The site on the target, a monoamine oxidase (possibly a single domain of it), posed a mixed chemical problem. Prolines, alanines, glycines and other largely nonpolar residues, many of them in loops, lay among exposed backbone groups, glutamines and an arginine. A binder had to cover the nonpolar surface while accommodating polar groups that would otherwise bond to water.

Target sequence: MNTTGLYYEDVVLDEDRKSATRPVTPADIRAFCELTEDFHPLHTDAAYAQSRGFPGLIAHGLYGLALMEGLKTSLKLYENTSIASLGWDQVRFILPLLAGDVVHVVFRVTGKRLSSRAGRGVLTEDVRLVNQRGEIVIQAQHAALVLTRGPAGSD

The starting design was a helical minibinder of 64 residues: GVDDIPKELPTTAEGFGEYYQELLAVLEEIVADPDDPDYEEKLEELSERFTRFYDRWAEFRRAQ

Predicted structure:
């Protein structure tokens, strides 16, 4: 396993990174229902989902967003340098996330700025969940707080 | 297995429901054995079957 995470200074802007793929399964959708108490029939009843214009069971949009974070984390880019997720912004659910889809994450860091607190900086990321057809299912921005190699504002 | 799924895509609302349940059952069978040396190949093949099913369902919906 890689034990070295990227520090703020190591990050290259505007370079795409991709995760491994993951299938979306009925078991995962059901587990998310149970975890979150969201048992809306779109996520539990395929006939209902079809009556509403979807081809079958759909996953929660928030499951897709959670998976975007998890698949990024699995790359371990910031494993020893990450301090916190600062938030997700401009989340757009563009296409339904369907049982049977095989998805992966594509993301890039689009900006970075030093924090006013020493030893840390903020990365702004564009993050996309992409299906087996190459279509963007979810798009969002994410802000991450990571360690610097040296104190903020120091030369 | 993927070979258990009928080769002909459905043409009726009831057929779509039945076909979909077979796709889901095979998906759950495949993901239950991630150590299968053919796991990635089977998953890719099944994903293609889901894709063709969804495209046919969209066609069916437009004709209604």
């Amino acid at each position: 396993m890689n034990t070295t995470g990227l520090y703020y200074e190591d990050v290259v802007l505007d370079e795409d990174r991709k995760s491994a793929t993951r299938p979306v399964t009925p078991a995962d959708i059901r587990a998310f229902c149970e975890l979150t108490e969201d048992f809306h029939p779109l996520h539990t009843d395929a006939a209902y989902a079809q009556s509403r214009g979807f081809p079958g069971l759909i996953a929660h949009g928030l499951y897709g967003l959670a998976l975007m974070e998890g698949l990024k984390t699995s790359l371990k880019l910031y494993e020893n340098t990450s301090i916190a997720s600062l938030g997700w912004d401009q989340v757009r659910f563009i296409l339904p996330l369907l049982a049977g889809d095989v998805v992966h994450v594509v993301f890039r860091v689009t900006g970075k700025r030093l924090s006013s607190r020493a030893g840390r900086g903020v990365l702004t990321e564009d993050v996309r969940l992409v299906n087996q057809r190459g279509e963007i299912v979810i798009q969002a921005q994410h802000a991450a707080l990571v360690l610097t190699r040296g104190p903020a504002g120091s030369d | 297995g993927v070979d258990d799924i009928p080769k002909e895509l459905p043409t009726t609302a009831e057929g779509f429901g039945e076909y979909y349940q077979e796709l889901l059952a095979v998906l759950e069978e495949i993901v239950a054995d991630p150590d299968d040396p053919d796991y990635e190949e089977k998953l890719e093949e099944l994903s293609e079957r889901f894709t063709r099913f969804y495209d046919r369902w969209a066609e069916f919906r437009r004709a209604q």

All structures and binding changes described here were predicted by a computational model, and none was observed in an experiment. Each variant was built from and compared with the current lead, initially the starting design.

## Variant 1: Leu24Tyr, Thr51Arg, Tyr54Trp

Binder Leu24 had rested on target Pro26, while Thr51 hydrogen-bonded to target Gln132 and touched Arg133. Binder Tyr54 had covered target Pro55 and Leu98 and bonded to the Ala99 backbone. Enlarging all three was predicted to be strongly deleterious. The variant could not be placed reliably on the target. Crowding was a plausible cause, but no single change could be blamed.

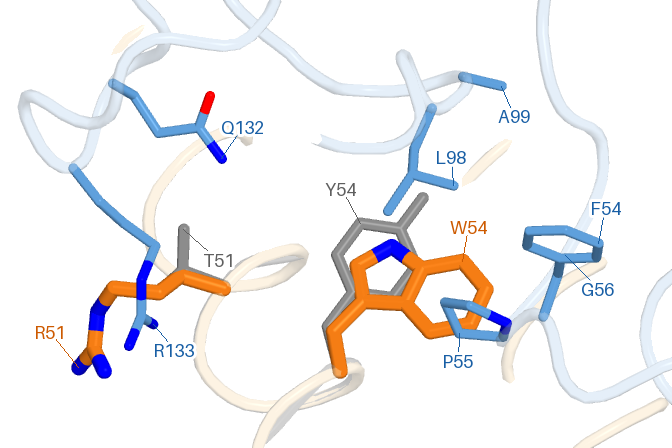
Tyr54Trp and Thr51Arg overlaid on the earlier pose near target Pro55, Leu98, Gln132 and Arg133, with old side chains gray, new ones orange and target residues blue. Here and below, any dashes link polar atoms that lie close in one sampled model; the description keeps to bonds found in a majority of the models.

## Variant 2: Glu45Arg

Glu45, on the binder's second helix, had no lasting contact with the target. Reversing its charge was predicted to be neutral, and the change was not kept. Arginine found no partner either, which probably explained the indifference.

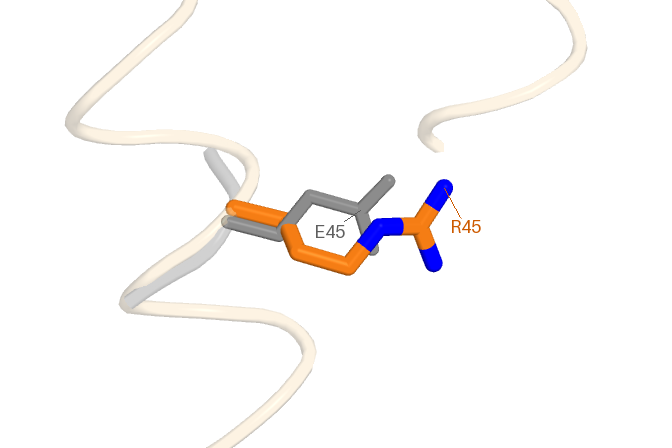
Glu45Arg, with no target residue near enough to draw.

## Variant 3: Leu43Phe

On the same helix, Leu43 lay against target Pro23 and Val102. Phenylalanine here was predicted to be deleterious. It reached the same residues, and binder Trp57 gained a hydrogen bond to the target's Gly53 backbone, but binder Val31 lost touch with Pro23. The larger ring may have disturbed the neighboring fit.

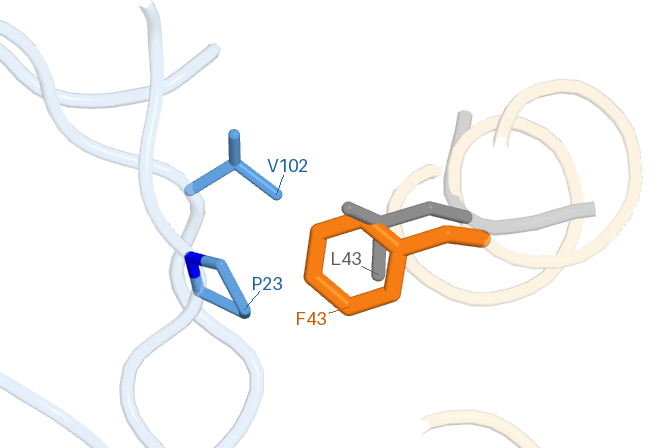
Leu43Phe beside target Pro23 and Val102.

## Variant 4: Ser47Tyr

Binder Ser47 only grazed target Gly100, Val102 and Gln132. The prediction for tyrosine was deleterious, and no dependable bound arrangement emerged. A lightly engaged serine need not mark a cavity, and this one may have had too little room for a ring.

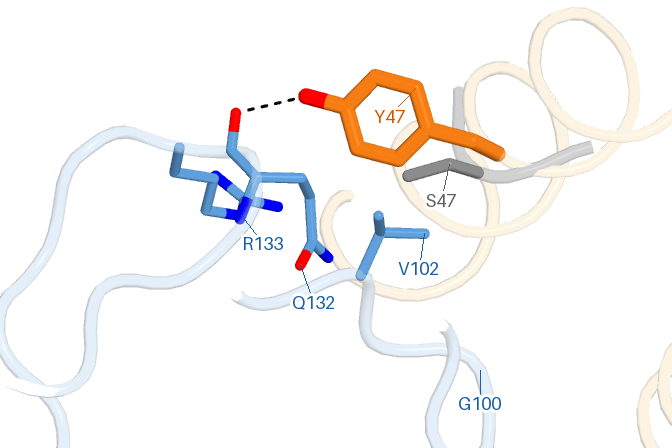
Ser47Tyr near target Gly100, Val102, Gln132 and Arg133.

## Variant 5: Tyr20Leu

Tyr20, on the binder's first helix, sat against target Ala46 and Gly56 and hydrogen-bonded to the Leu57 backbone. Replacing it with leucine was predicted to be deleterious. Leucine merely brushed the surface, suggesting that the position needed tyrosine's reach, its hydroxyl or both.

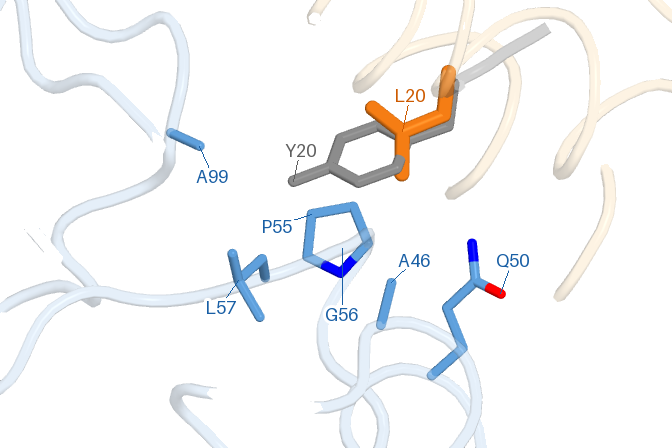
Tyr20Leu among target Ala46, Gln50, Gly56 and Leu57.

## Variant 6: Leu27Arg

Binder Leu27 leaned on target Thr25. Arginine in its place was predicted to be strongly deleterious. The modelled complex was too uncertain to assign new contacts, but a charge is costly to remove from water, and this rather nonpolar patch may have offered little in return.

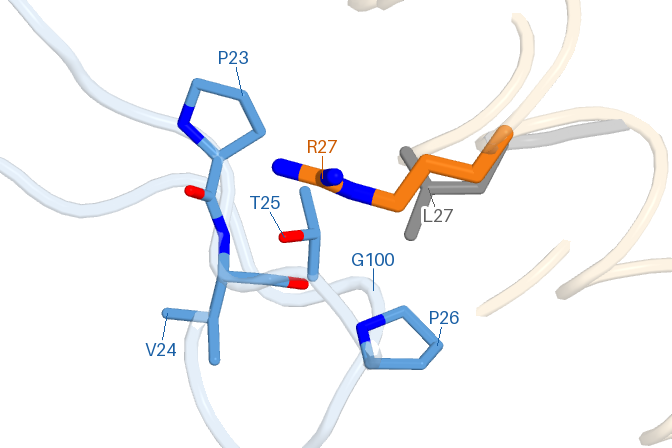
Leu27Arg overlaid on the earlier pose near target Pro23, Thr25 and Gly100.

## Variant 7: Glu28Leu

Binder Glu28 touched target Pro26 and hydrogen-bonded to the Ala27 backbone. The change to leucine was predicted to be deleterious. Leucine cannot form that bond and made no persistent contact of its own, so a polar interaction was apparently given up for nothing.

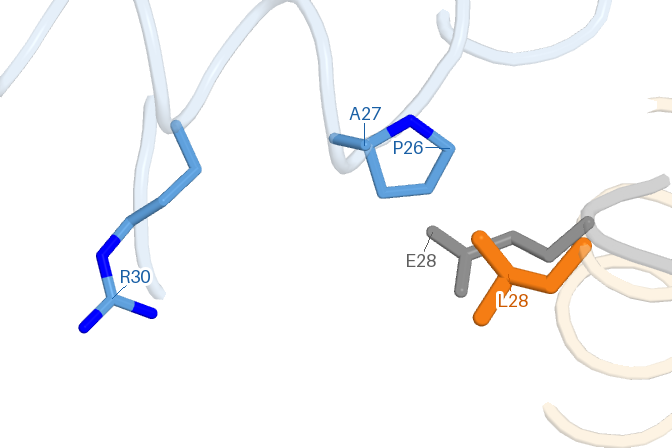
Glu28Leu near target Pro26, Ala27 and Arg30.

## Variant 8: Tyr20Ala, Tyr54Met, Arg61His

The binder's Tyr20 and Tyr54 had each combined packing with a bond to the target backbone, at Leu57 and Ala99 respectively, while Arg61 skimmed target Gly53. Together the changes were predicted to be deleterious. Ala20 lost contact, Met54 met target Leu98 and Arg133, and His61 settled on Gly53. Binder Leu24 reached target Ala99, but Thr51 lost its bond to target Gln132. Removing the tyrosines probably mattered, although their effects were not isolated.

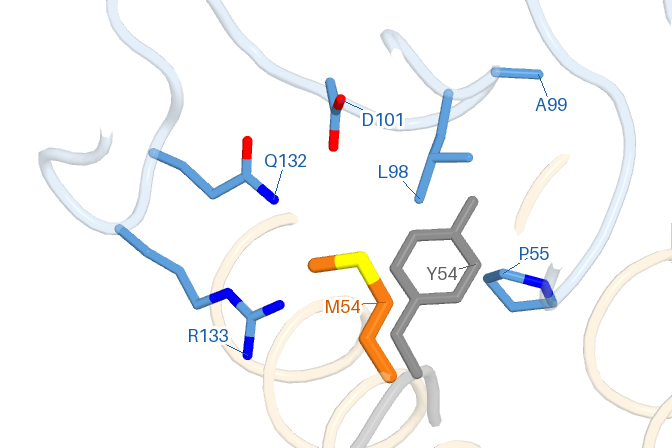
Tyr54Met near target Pro55, Leu98, Ala99 and Arg133.

## Variant 9: Asp36Ser

Asp36 occupied a binder loop and did not engage the target. Serine was predicted to be neutral. It likewise stayed clear of the interface, and the current lead kept its aspartate.

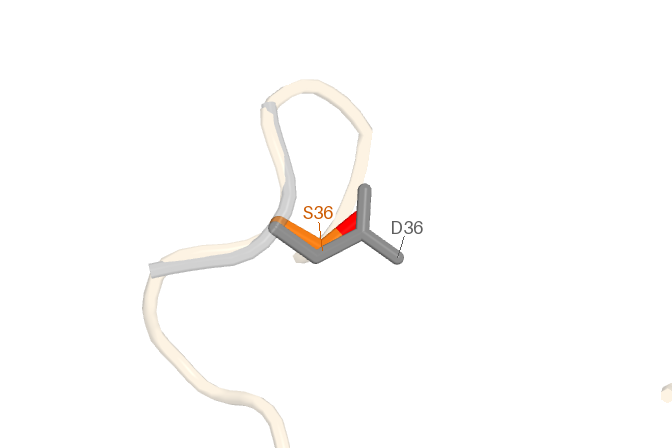
Asp36Ser, with no target residue close enough to show.

## Variant 10: Leu43Gln

This change put a polar amide where binder Leu43 had met target Pro23 and Val102. The predicted effect was neutral, so leucine remained. Glutamine held only the Pro23 contact. Taken with the phenylalanine result, this suggested that the position tolerated polarity better than aromatic bulk.

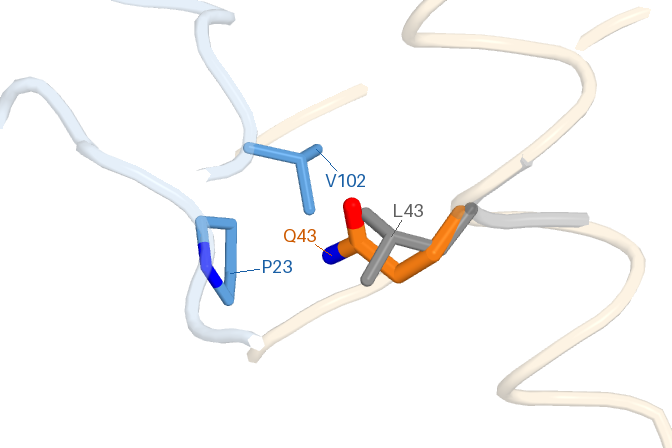
Leu43Gln beside target Pro23 and Val102.

## Variant 11: Thr51Asn

Binder Thr51 hydrogen-bonded to target Gln132 but only rested against Arg133. Asparagine was predicted to be strongly beneficial, and this variant became the current lead.

Asn51 bonded to both target residues through its side chain, and to Arg133 through its backbone as well. An amide can donate and accept hydrogen bonds through separate atoms, which likely suited this polar pair. Elsewhere, binder Tyr20 gained packing with target Leu57, binder Phe53 met target Pro55, and binder Trp57 bonded to the target's Gly53 backbone, hinting at a closer overall fit.

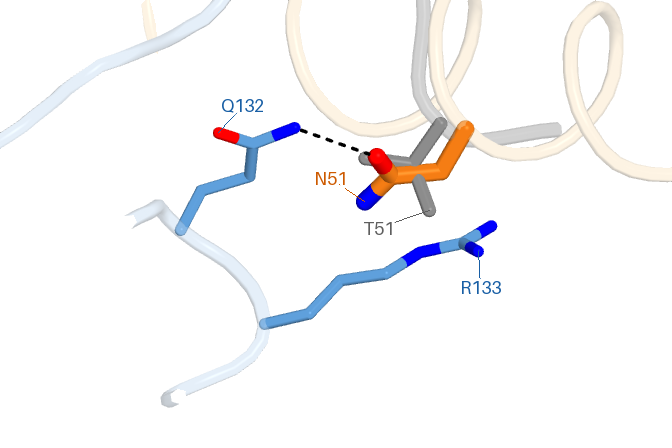
Thr51Asn with target Gln132 and Arg133.

## Variant 12: Pro10Gly, Asn51Arg, Trp57Tyr

Binder Pro10 lay in a loop off the interface, and Asn51 bonded to target Gln132 and Arg133. Binder Trp57 spread across target Gln50, Gly53, Phe54 and Pro55. The combination was predicted to be strongly deleterious. Gly10 made no contact, Arg51 touched Arg133 without hydrogen bonds, and Tyr57 retained only target Phe54 and Pro55. Lost bonds, adjacent positive charges and a smaller ring could all have contributed.

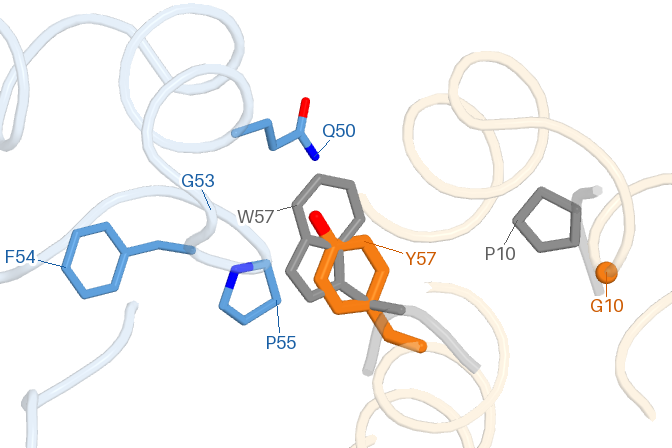
Trp57Tyr and Pro10Gly, with target Gln50, Gly53, Phe54 and Pro55.

## Variant 13: Leu27Phe, Glu28Asp, Tyr54Phe

Binder Leu27 had touched target Thr25, while Glu28 and Tyr54 bonded to the target backbone at Ala27 and Ala99 respectively. This set was predicted to be beneficial, and all three changes entered the current lead.

Phe27 spanned target Pro23, Val24, Thr25, Gly100 and Val102. The shorter Asp28 lost its hydrogen bond, as did binder Phe54, which still covered target Pro55 and Leu98. Binder Tyr20 left target Ala46 and Leu57 for Pro55 and took over the bond to Ala99, which binder Leu24 now also touched. Broader packing and this exchange of partners may have outweighed the losses, but the credit belonged to the set.

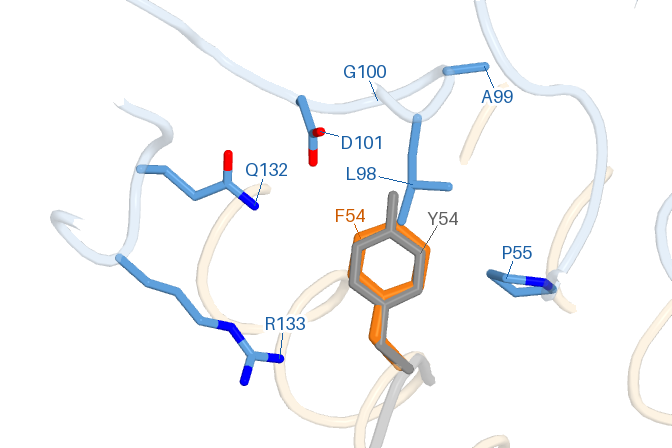
Tyr54Phe near target Pro55, Leu98 and Ala99.

## Variant 14: Val31Leu

Val31, late in the binder's first helix, contacted target Pro23. Lengthening it to leucine was predicted to be neutral, and valine stayed. Leucine touched the same proline and nothing more, so its extra carbon seemingly added little.

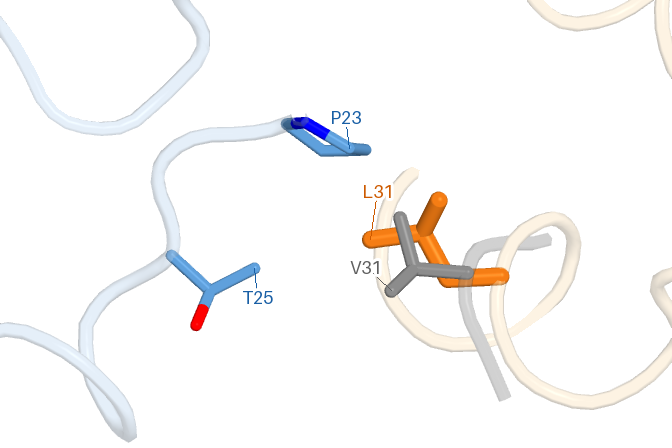
Val31Leu near target Pro23 and Thr25.

## Variant 15: Gly17Leu

Lacking a side chain, Gly17 on the binder's first helix scarcely reached target Gln50. Leucine was predicted to be beneficial and was carried forward.

It nestled against target Ala46, Ala47 and Gln50, and its backbone hydrogen-bonded to Gln50. Binder Tyr20 regained target Ala46 and its bond to Leu57 while leaving Pro55, and binder Phe27 released target Val102. Leucine probably filled unused space, and it may also have steadied the helix, a conformation that glycine disfavors.

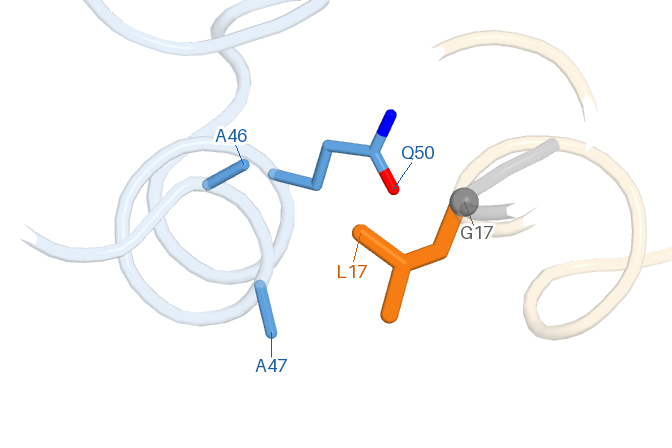
Gly17Leu with target Ala46, Ala47 and Gln50.

## Variant 16: Leu24Met, Val31Tyr, Leu43Ala

In the current lead, Leu24 lay on target Pro26 and Ala99, Val31 on target Pro23, and Leu43 on target Val102. Changing all three was predicted to be strongly deleterious. Met24 and Tyr31 kept their partners, but Ala43 fell out of contact. Binder Leu17 and Tyr20 lost their bonds to target Gln50 and Ala99, and binder Ser47 parted from target Gln132. Such scattered losses suggested a shift of the whole binder.

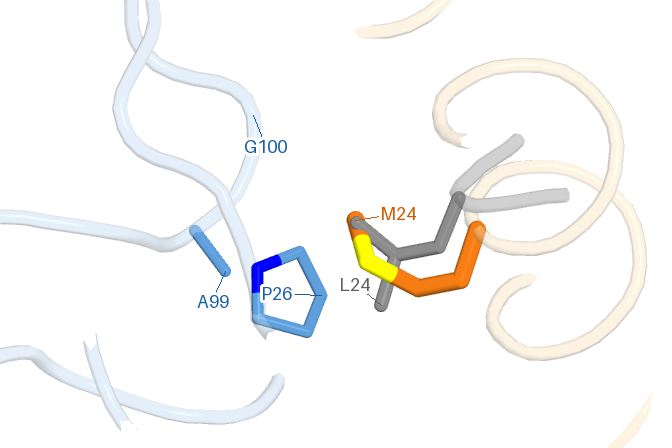
Leu24Met near target Pro26, Ala99 and Gly100.

## Variant 17: Phe27Tyr

Binder Phe27 covered target Pro23, Val24, Thr25 and Gly100. Adding a hydroxyl to its ring was predicted to be strongly deleterious. Yet tyrosine kept those contacts, added target Pro26 and hydrogen-bonded to the backbones of target Val24 and Asp101. The contacts did not explain the result, though stripping water from the hydroxyl may have cost more than the bonds repaid.

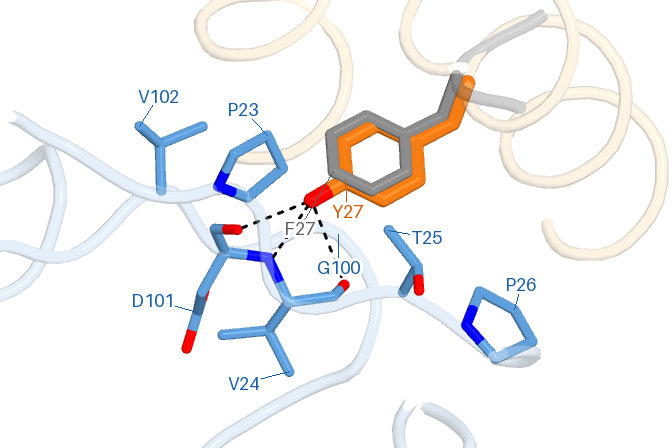
Phe27Tyr among target Pro23, Val24, Thr25, Gly100 and Asp101.

## Variant 18: Leu24Met, Asp28Ser, Ser47Glu

Binder Leu24 rested on target Pro26 and Ala99, Asp28 grazed target Thr25 and Pro26, and Ser47 touched target Gln132. The prediction for this trio was strongly deleterious. Local contacts changed little, but binder Leu17 and Tyr20 again lost their bonds to target Gln50 and Ala99. Leu24Met, shared with variant 16, was therefore a suspect, although it was never tried alone.

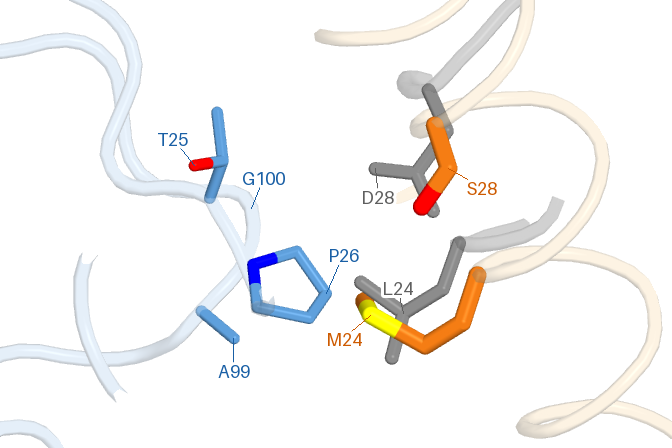
Leu24Met and Asp28Ser near target Thr25, Pro26, Ala99 and Gly100.

## What the predictions favored

The best design was variant 15, which carried Gly17Leu, Leu27Phe, Glu28Asp, Thr51Asn and Tyr54Phe. Relative to the start, these changes together were predicted to be strongly beneficial, and the interface was modelled with confidence.

Final sequence: GVDDIPKELPTTAEGFLEYYQELLAVFDEIVADPDDPDYEEKLEELSERFNRFFDRWAEFRRAQ

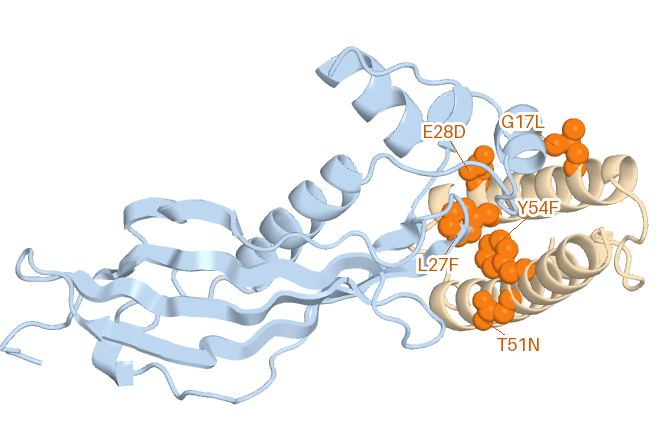
The final complex, with the target pale blue, the binder pale orange and side chains that differ from the start as orange spheres.

On the binder's first helix, the predictions favored leucine at 17 against the target helix bearing Ala46 and Gln50, and tyrosine at 20 to combine packing with bonds to the target backbone. Binder Leu24, Phe27 and Val31 supplied nonpolar cover around target Pro23 and Pro26.

On the second helix, the clearest preference was a compact amide at 51, facing target Gln132 and Arg133. Binder Asp55 formed a salt bridge with that arginine, and the rings at binder positions 50, 53, 54 and 57 covered the target loops around Pro55 and Leu98, though 50, 53 and 55 were never varied.

The predictions disfavored arginine or tyrosine at binder position 27, leucine at 20 or 28, and aromatic bulk at 43 or 47. Arginine at 51 and methionine at 24 fared badly too, but were tried only in combinations. Overall, they favored closely fitted nonpolar side chains over the target's prolines and alanines, with hydrogen-bonding side chains at binder positions 20, 51 and 57.